Designing a nanobody against a DUF1905 protein

The target is a DUF1905 domain-containing protein from Flavobacteriales. Its binding site spans strands and loops rich in aromatic and basic residues.

Target sequence: MNLKKRGSIKYEFTTKMWQSSGKGGWYFVSLPHKLAEEIRKNLKSEEEGWGRLKAKAQIGNSEWETAIWFDSKHETYLLPLKAEIRKKEKLETGKDIQTILWI

Starting nanobody: QVQLQESGGGLVQAGGSLRLSCTTSGFTFDDYEMSWFRQAPGEEREFVGRIRWVIQSTRYADSVKGRFTISRDNAKNTFYLQMNSLKTEDTAVYYCAAGPVDSFDDYWGQGTQVTVSS

Co-folded model of the target and the binder:
Amino acid sequence: MNLKKRGSIKYEFTTKMWQSSGKGGWYFVSLPHKLAEEIRKNLKSEEEGWGRLKAKAQIGNSEWETAIWFDSKHETYLLPLKAEIRKKEKLETGKDIQTILWI
Amino acid sequence: QVQLQESGGGLVQAGGSLRLSCTTSGFTFDDYEMSWFRQAPGEEREFVGRIRWVIQSTRYADSVKGRFTISRDNAKNTFYLQMNSLKTEDTAVYYCAAGPVDSFDDYWGQGTQVTVSS
């Protein structure tokens, strides 16, 4: 019996939204480092190529399919927050955001 | 609509150089990460390199690190792979690909053949 399918593991955390200084001005939440270490230990081989992990995210009443990225500069995974979600959930930089990821 | 077209492939001697181009349309670079992949006959498609514009990050496969360089020209909507010190093992069809920042709905070009002779 396969005890773990992709998308069956739930991770929950609360961190603040921030805006990238890169072009496009994308917004992200970072996973806590301890959580990122656990995920990467288990799924590192799936990061070769594109360097992305498939995930389902939930913030408030919004649930969507997305990707998280390991970023060596921040030493954690980054979850991009598209404008549609930020508007619907009224997200603001500097405020704690409770996030659920299914990986 | 997103379109990618590779060009610049051909026959080159080992130790030589070649620059591949990927002309793009229908998207904003800032919303996509761009990658090069390659596939030799009978082999799985292999990652070559990628650039993530949104966080200014570049990564290469160990087999090409130090020899290949990714760049872009925004004015020409073109994404490049500069290949130096080519080896016969680099012979493959090379593909450019665009992956959205927040999804897995990737777009692929049709490929360009690179053949490295000894």
């Amino acid at each position: 019996m396969n005890l773990k399918k992709r998308g069956s593991i739930k991770y929950e955390f609360t961190t603040k939204m921030w805006q990238s200084s890169g072009k496009g001005g994308w917004y992200f939440v970072s996973l806590p480092h301890k959580l990122a270490e656990e995920i990467r230990k288990n799924l590192k081989s799936e990061e070769e190529g594109w360097g992305r992990l498939k995930a389902k995210a939930q913030i408030g009443n919004s649930e969507w399919e997305t990707a998280i990225w390991f970023d060596s500069k921040h030493e954690t995974y980054l979850l991009p927050l598209k404008a549609e979600i930020r508007k619907k959930e009224k997200l603001e930089t500097g405020k704690d955001i409770q996030t659920i990821l299914w990986i | 609509q997103v379109q990618l077209q590779e060009s610049g492939g051909g026959l080159v001697q080992a130790g030589g150089s070649l620059r591949l181009s990927c002309t793009t349309s229908g998207f904003t670079f800032d919303d996509y990460e761009m990658s090069w992949f390659r596939q030799a006959p009978g082999e799985e498609r292999e990652f070559v390199g990628r650039i993530r514009w949104v966080i200014q990050s570049t990564r290469y496969a160990d087999s090409v690190k130090g020899r290949f360089t990714i760049s872009r020209d925004n004015a020409k909507n073109t994404f490049y792979l500069q290949m130096n010190s080519l080896k016969t093992e680099d012979t493959a069809v090379y593909y450019c690909a665009a992956g959205p920042v927040d999804s897995f709905d990737d777009y692929w070009g049709q490929g360009t053949q690179v053949t490295v002779s000894s």

All structures and changes in binding here are computed, not measured. Each mutant is compared with the template, the best design so far. Numbering is sequential along each chain, and residues belong to the binder unless marked as the target's.

1. Asp31 packs against and hydrogen-bonds to target Trp26, while Arg59 grazes target Ser72. Is predicted binding stronger or weaker with Asp31→Tyr/Arg59→Gly? Neither; about equal. Tyr31 keeps the packing without the hydrogen bond and Gly59 makes no lasting contact, suggesting that neither original side chain is essential.

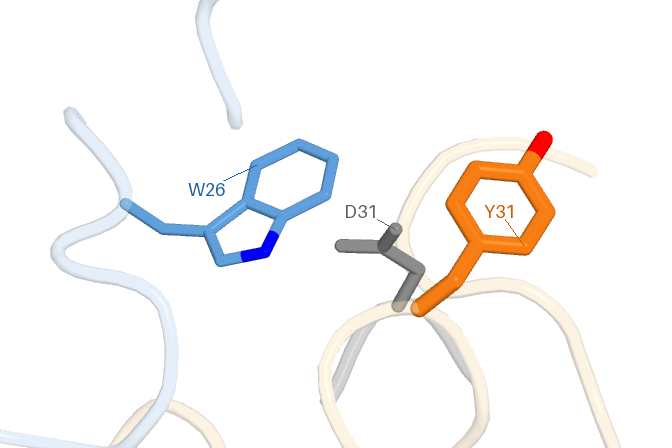
Asp31→Tyr beside target Trp26, with the old side chain gray, the new one orange and the target blue. These views use one predicted model apiece and draw its polar contacts as dashes; the text counts only contacts that most of the models share.

2. The Ser103 backbone hydrogen-bonds to target Arg52, and Phe104 lies across target Arg52, Leu53, Lys54 and Ala67. Does Ser103→Arg/Phe104→Leu make the binder stick better? No, predicted binding is far worse. No reliable complex emerges. Arginine may be repelled by this basic patch, and leucine may cover it less well than a ring.

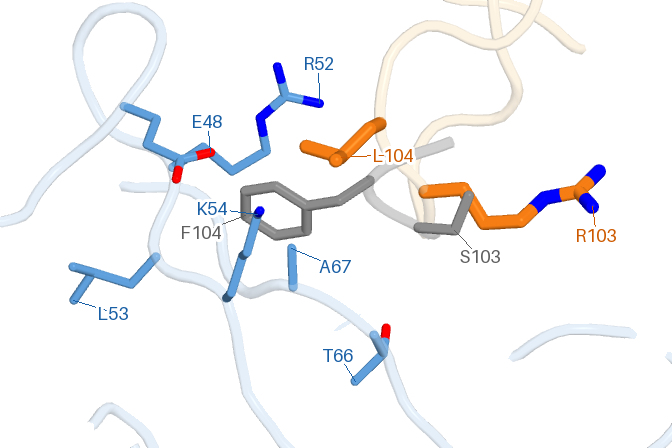
Ser103→Arg/Phe104→Leu near target Arg52, Leu53 and Lys54.

3. Binder Arg52 hydrogen-bonds to the backbone of target Trp50 and Phe70 and touches target Trp69. Asp102 meets target Trp26 and Pro80, and its backbone bonds to target Thr66. With Arg52→Lys/Asp102→Ser, is binding tightened or loosened? Loosened, the prediction says. The binder's placement is uncertain, so contacts cannot explain why.

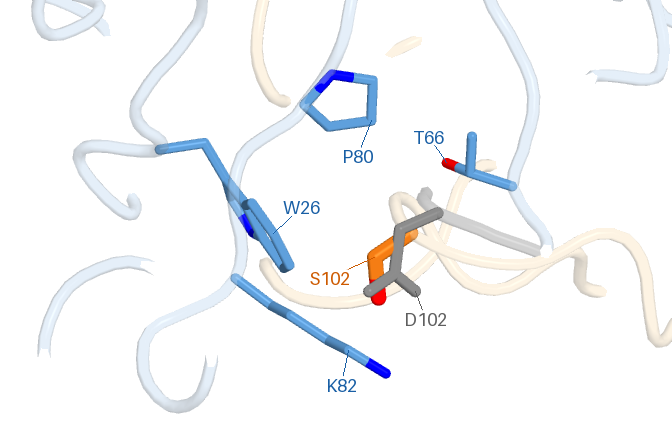
Asp102→Ser among target Trp26, Thr66, Pro80 and Lys82.

4. Arg50 rests on target Trp50 and bonds to its backbone, while Phe104 covers target Arg52 through Lys54 and Ala67. Does Arg50→Ala/Phe104→Tyr cost anything? No cost; predicted binding holds. Ala50 loses contact, so Arg50 seems dispensable. Tyr104 retains most of the packing, probably because it too offers a flat ring.

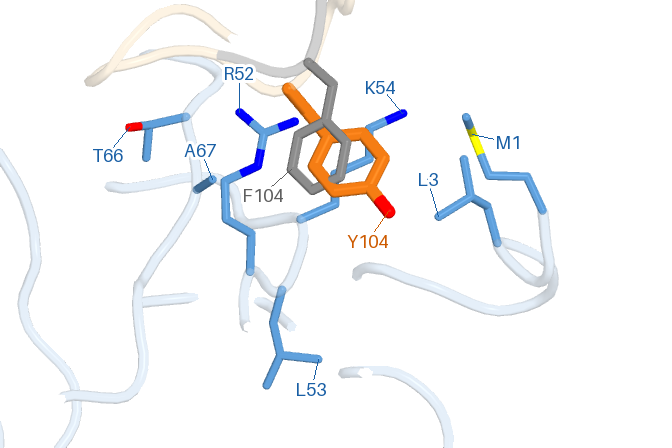
Phe104→Tyr beside target Arg52, Leu53, Lys54 and Ala67.

5. Gly99 skims target Trp50 and Arg52, and Asp102 contacts target Trp26, Thr66 and Pro80. Is Gly99→Pro/Asp102→Arg a downgrade from the template? Yes, a large predicted downgrade. The binder finds no convincing position. Proline may distort CDR3, and arginine may be unwelcome near target Lys82.

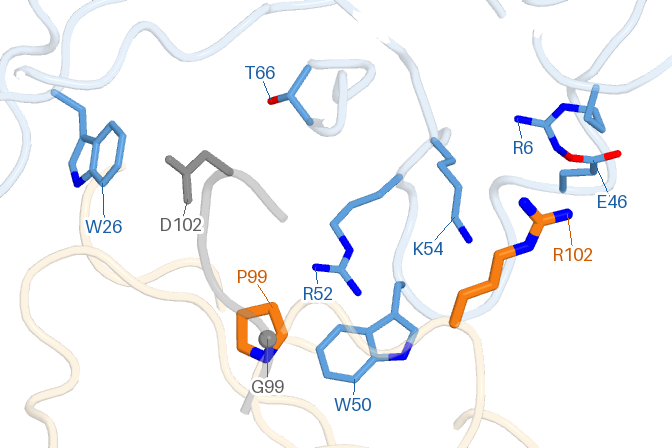
Gly99→Pro/Asp102→Arg laid onto the template's pose, near target Trp26, Trp50 and Arg52.

6. Ser35 touches target Trp50. Val101 nestles among target Trp26, Trp69 and Pro80, with a backbone hydrogen bond to that Trp69. Is binding stronger or weaker with Ser35→Tyr/Val101→Lys? Much weaker, as modelled. The geometry is unresolved, but burying a charged lysine in valine's hydrophobic niche is a plausible cause.

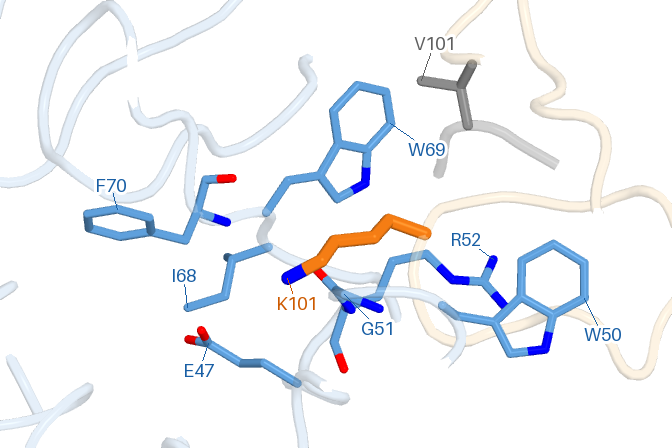
Val101→Lys laid onto the template's pose, near target Trp50, Arg52 and Trp69.

7. Ser35 sits against target Trp50, and Gln56 brushes target Gly22. Does Ser35→Phe/Gln56→Asp make the binder stick better? Yes, it greatly improves predicted binding, and both mutations enter the template. Phe35 packs against target Trp50, while Asp56 has no stable partner. Glu33 gains a hydrogen bond to target Trp69, and the Asp105 backbone gains one to target Arg52. Ring-against-ring packing is a likely contributor, though the mutations are not tested apart.

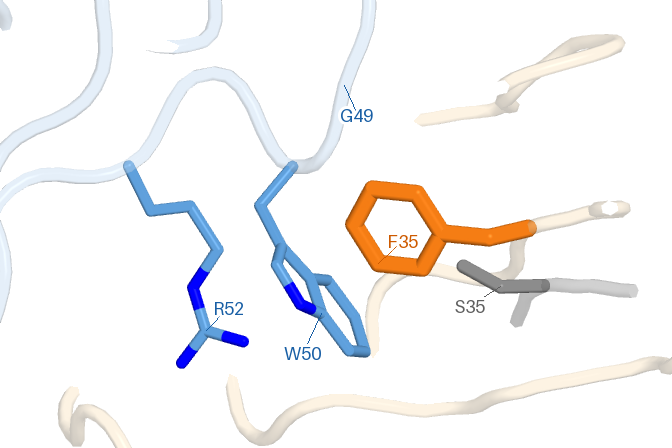
Ser35→Phe beside target Gly49, Trp50 and Arg52.

8. Gly99 only just reaches target Arg52, while Val101 fits among target Trp26, Trp69 and Pro80. With Gly99→Glu/Val101→Phe, is binding tightened or loosened? Greatly loosened, by the look of the prediction. No dependable arrangement is found; both replacements may be too bulky for this part of the interface.

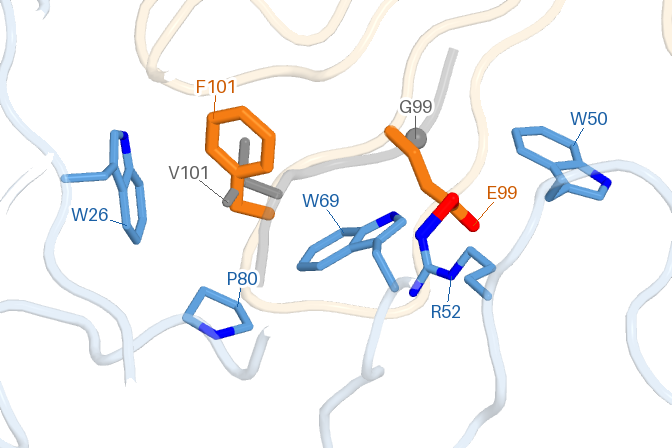
Gly99→Glu/Val101→Phe among target Trp26, Trp50, Trp69 and Pro80.

9. Asp30 touches target Lys23 and bonds through its backbone to target Trp26, while Asp102 leans on target Trp26 and Pro80. Does Asp30→Leu/Asp102→Tyr cost anything? Yes, predicted binding falls. Leu30 keeps the packing but loses the bond, and Tyr102 trades target Pro80 for Lys82. A small acid may suit that lysine's surroundings better.

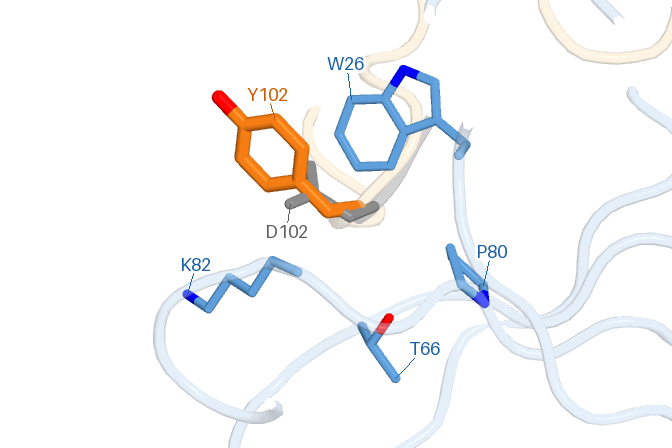
Asp102→Tyr among target Trp26, Thr66, Pro80 and Lys82.

10. Ser103 and Asp105 both hydrogen-bond through their backbones to target Arg52. Should Ser103→Thr/Asp105→Tyr be considered a downgrade? Yes, a severe one in the prediction. The binder cannot be placed with confidence. The larger side chains may disturb the loop shape that presents those backbone groups.

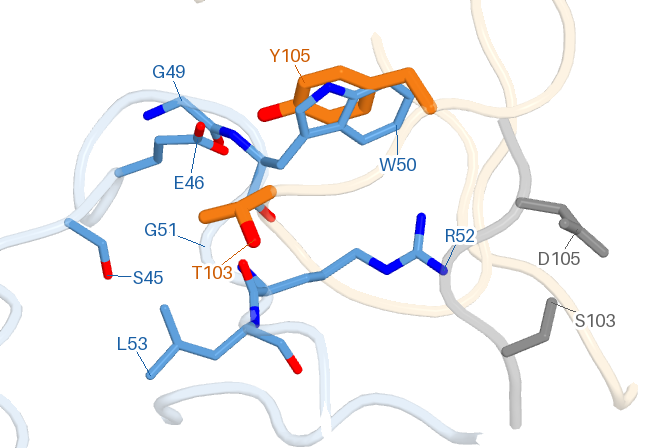
Ser103→Thr/Asp105→Tyr laid onto the template's pose, near target Trp50 and Arg52.

11. Asp31 bonds to target Trp26, and Phe35 lies against target Trp50. Is binding stronger or weaker with Asp31→Ser/Phe35→Lys? Far weaker, as computed. Ser31 scarcely reaches its partner. Lys35 forms a salt bridge with target Glu48 but sits near the positive target Arg52. Repulsion and lost aromatic packing probably outweigh the bridge.

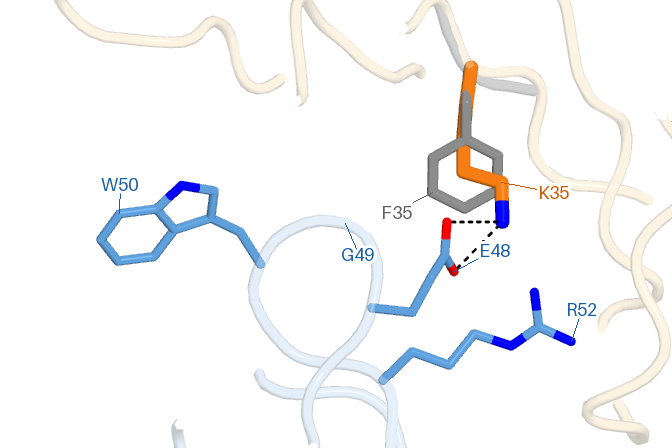
Phe35→Lys near target Glu48, Trp50 and Arg52.

12. Arg50 now bonds to the backbone of target Gly49, and the Ser103 backbone to target Arg52. Does Arg50→Leu/Ser103→Thr make the binder stick better? No, predicted binding is much worse. Leu50 packs against target Trp50 and Trp69, but positions 103 and 105 both lose their bonds to target Arg52. Threonine's branch, shared with mutant 10, may misalign the loop.

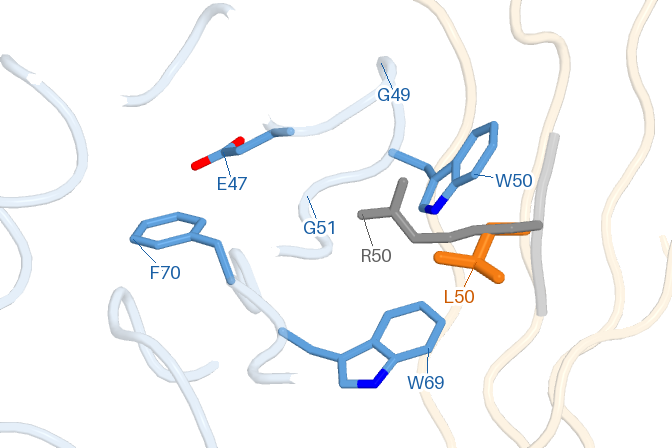
Arg50→Leu near target Gly49, Trp50 and Trp69.

13. Gly99 makes only glancing contact with target Arg52, and Asp106 rests on target Trp50. With Gly99→Ala/Asp106→Ser, is binding tightened or loosened? Tightened, the prediction says, and both mutations are carried forward. Ala99 packs against target Trp50 and Trp69, while Ser106 preserves the old contact. The added methyl plausibly fills a small gap by the rings, although serine may also contribute.

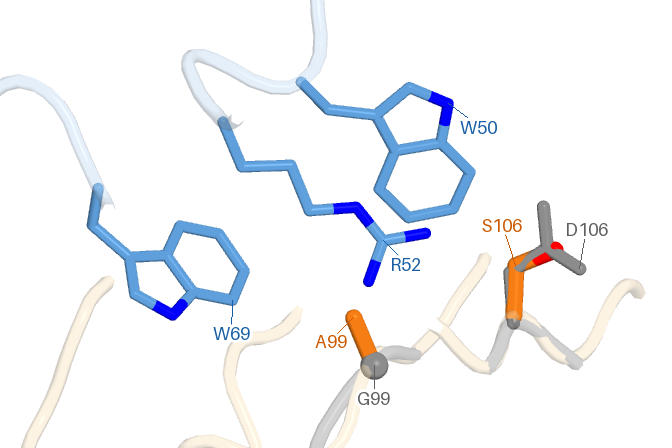
Gly99→Ala/Asp106→Ser beside target Trp50, Arg52 and Trp69.

14. Binder Arg52 bonds to the backbone of target Trp50, Gly51 and Phe70, while Asp56 skims target Ser21 and Gly22. Does Arg52→Gln/Asp56→Gly cost anything? No cost; modelled binding holds. Gln52 loses those bonds and merely grazes target Trp50 and Trp69, and Gly56 has no lasting contact. The contacts do not explain this tolerance.

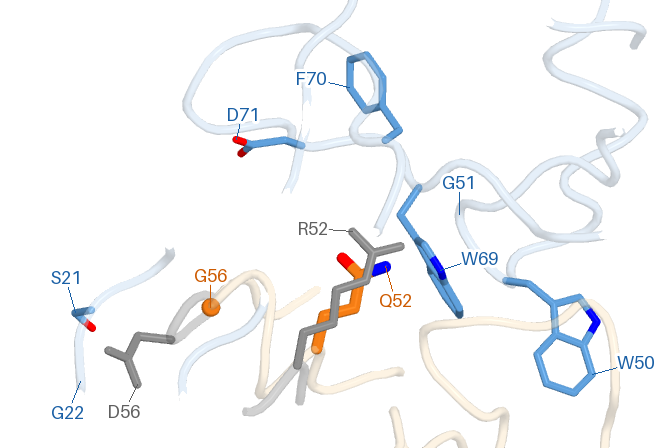
Arg52→Gln/Asp56→Gly near target Ser21, Trp50, Trp69 and Phe70.

15. Asp56 lightly touches target Ser21 and Gly22, and Asp102 engages target Trp26, Thr66 and Pro80. Is Asp56→His/Asp102→Phe a downgrade? Yes, a predicted downgrade. His56 stays peripheral. Phe102 meets target Trp26 and Lys82 but gives up the other two contacts. As with tyrosine, a ring seems a poor substitute for the compact acid.

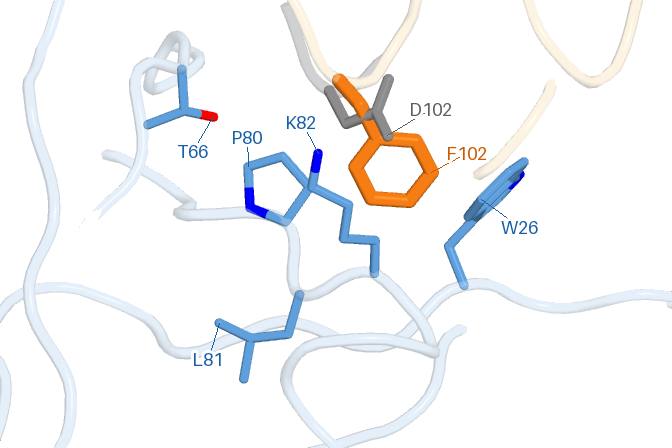
Asp102→Phe among target Trp26, Thr66, Pro80 and Lys82.

16. Phe35 now contacts target Trp50 and Trp69, and Phe104 spans target Arg52 through Lys54. Is binding stronger or weaker with Phe35→Ser/Phe104→Asp? Far weaker, in the prediction. Ser35 falls out of contact, and Asp104 keeps only target Lys54, forming a salt bridge. That charge pair apparently cannot replace the rings' broad packing.

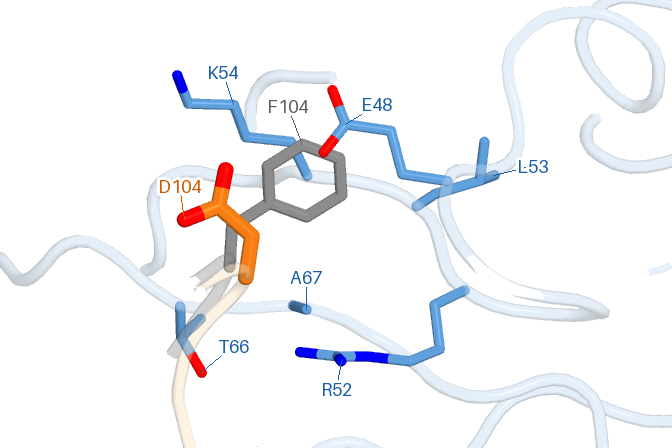
Phe104→Asp beside target Arg52, Leu53 and Lys54.

17. Ile55 packs against target Phe28 and Leu78, and Arg59 brushes target Ser72. Does Ile55→Leu/Arg59→Ser make the binder stick better? No, predicted binding stays roughly where it is. Leu55 keeps both partners and adds target Asp71, while Ser59 has none. Either aliphatic side chain seems to suit this hydrophobic patch.

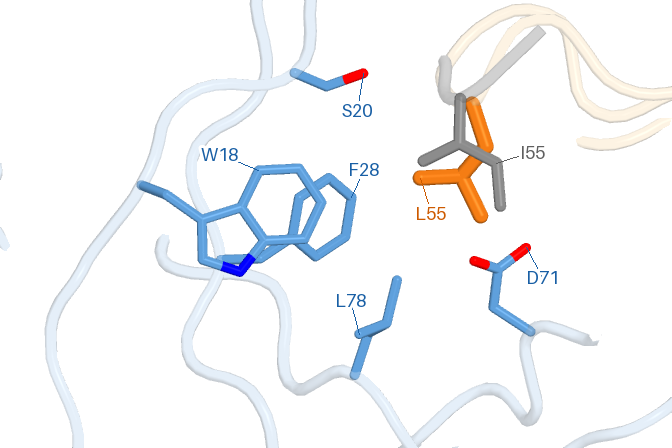
Ile55→Leu near target Phe28, Asp71 and Leu78.

18. Asp56 grazes target Ser21 and Gly22, and Ala99 tucks against target Trp50 and Trp69. With Asp56→Thr/Ala99→Val, is binding tightened or loosened? Greatly loosened, as modelled. Thr56 remains marginal. Val99 exchanges target Trp69 for target Arg52, whose hydrogen bonds to the CDR3 backbone rearrange. Valine probably overfills a space that fits alanine.

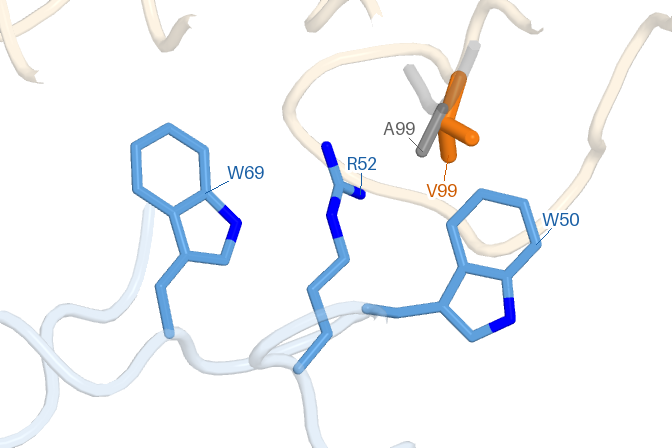
Ala99→Val among target Trp50, Arg52 and Trp69.

The best design is mutant 13, which carries Ser35→Phe/Gln56→Asp/Gly99→Ala/Asp106→Ser and is predicted to bind far better than the start.

Final sequence: QVQLQESGGGLVQAGGSLRLSCTTSGFTFDDYEMFWFRQAPGEEREFVGRIRWVIDSTRYADSVKGRFTISRDNAKNTFYLQMNSLKTEDTAVYYCAAAPVDSFDSYWGQGTQVTVSS

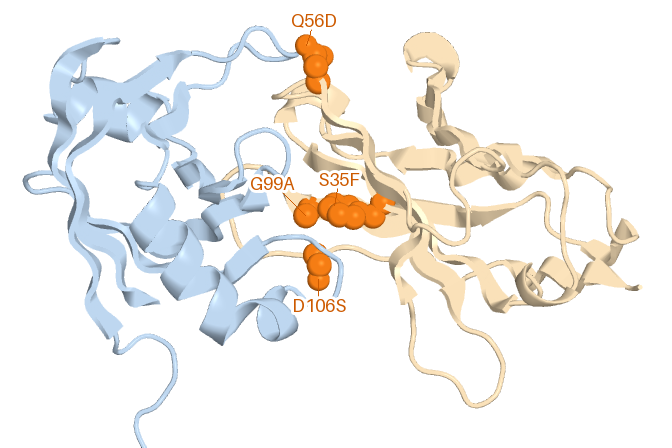
The final complex, with the target pale blue, the binder pale orange and side chains that differ from the start as orange spheres.

The predictions favor close, nonpolar packing around target Trp26, Trp50 and Trp69: phenylalanine at binder position 35, alanine at 99 and valine at 101. They also favor aspartate at 102, an aromatic ring at 104, and serine at 103, in a loop whose backbone bonds to target Arg52. Isoleucine or leucine serves at 55, while 31, 50, 52, 56 and 59 each tolerate some change.

Because the mutations come in pairs, these single-position preferences are inferences. The predictions argue against anything larger than alanine at 99, extra bulk at 101 through 103, and trading the rings at 35 or 104 for charged residues, even when a salt bridge results.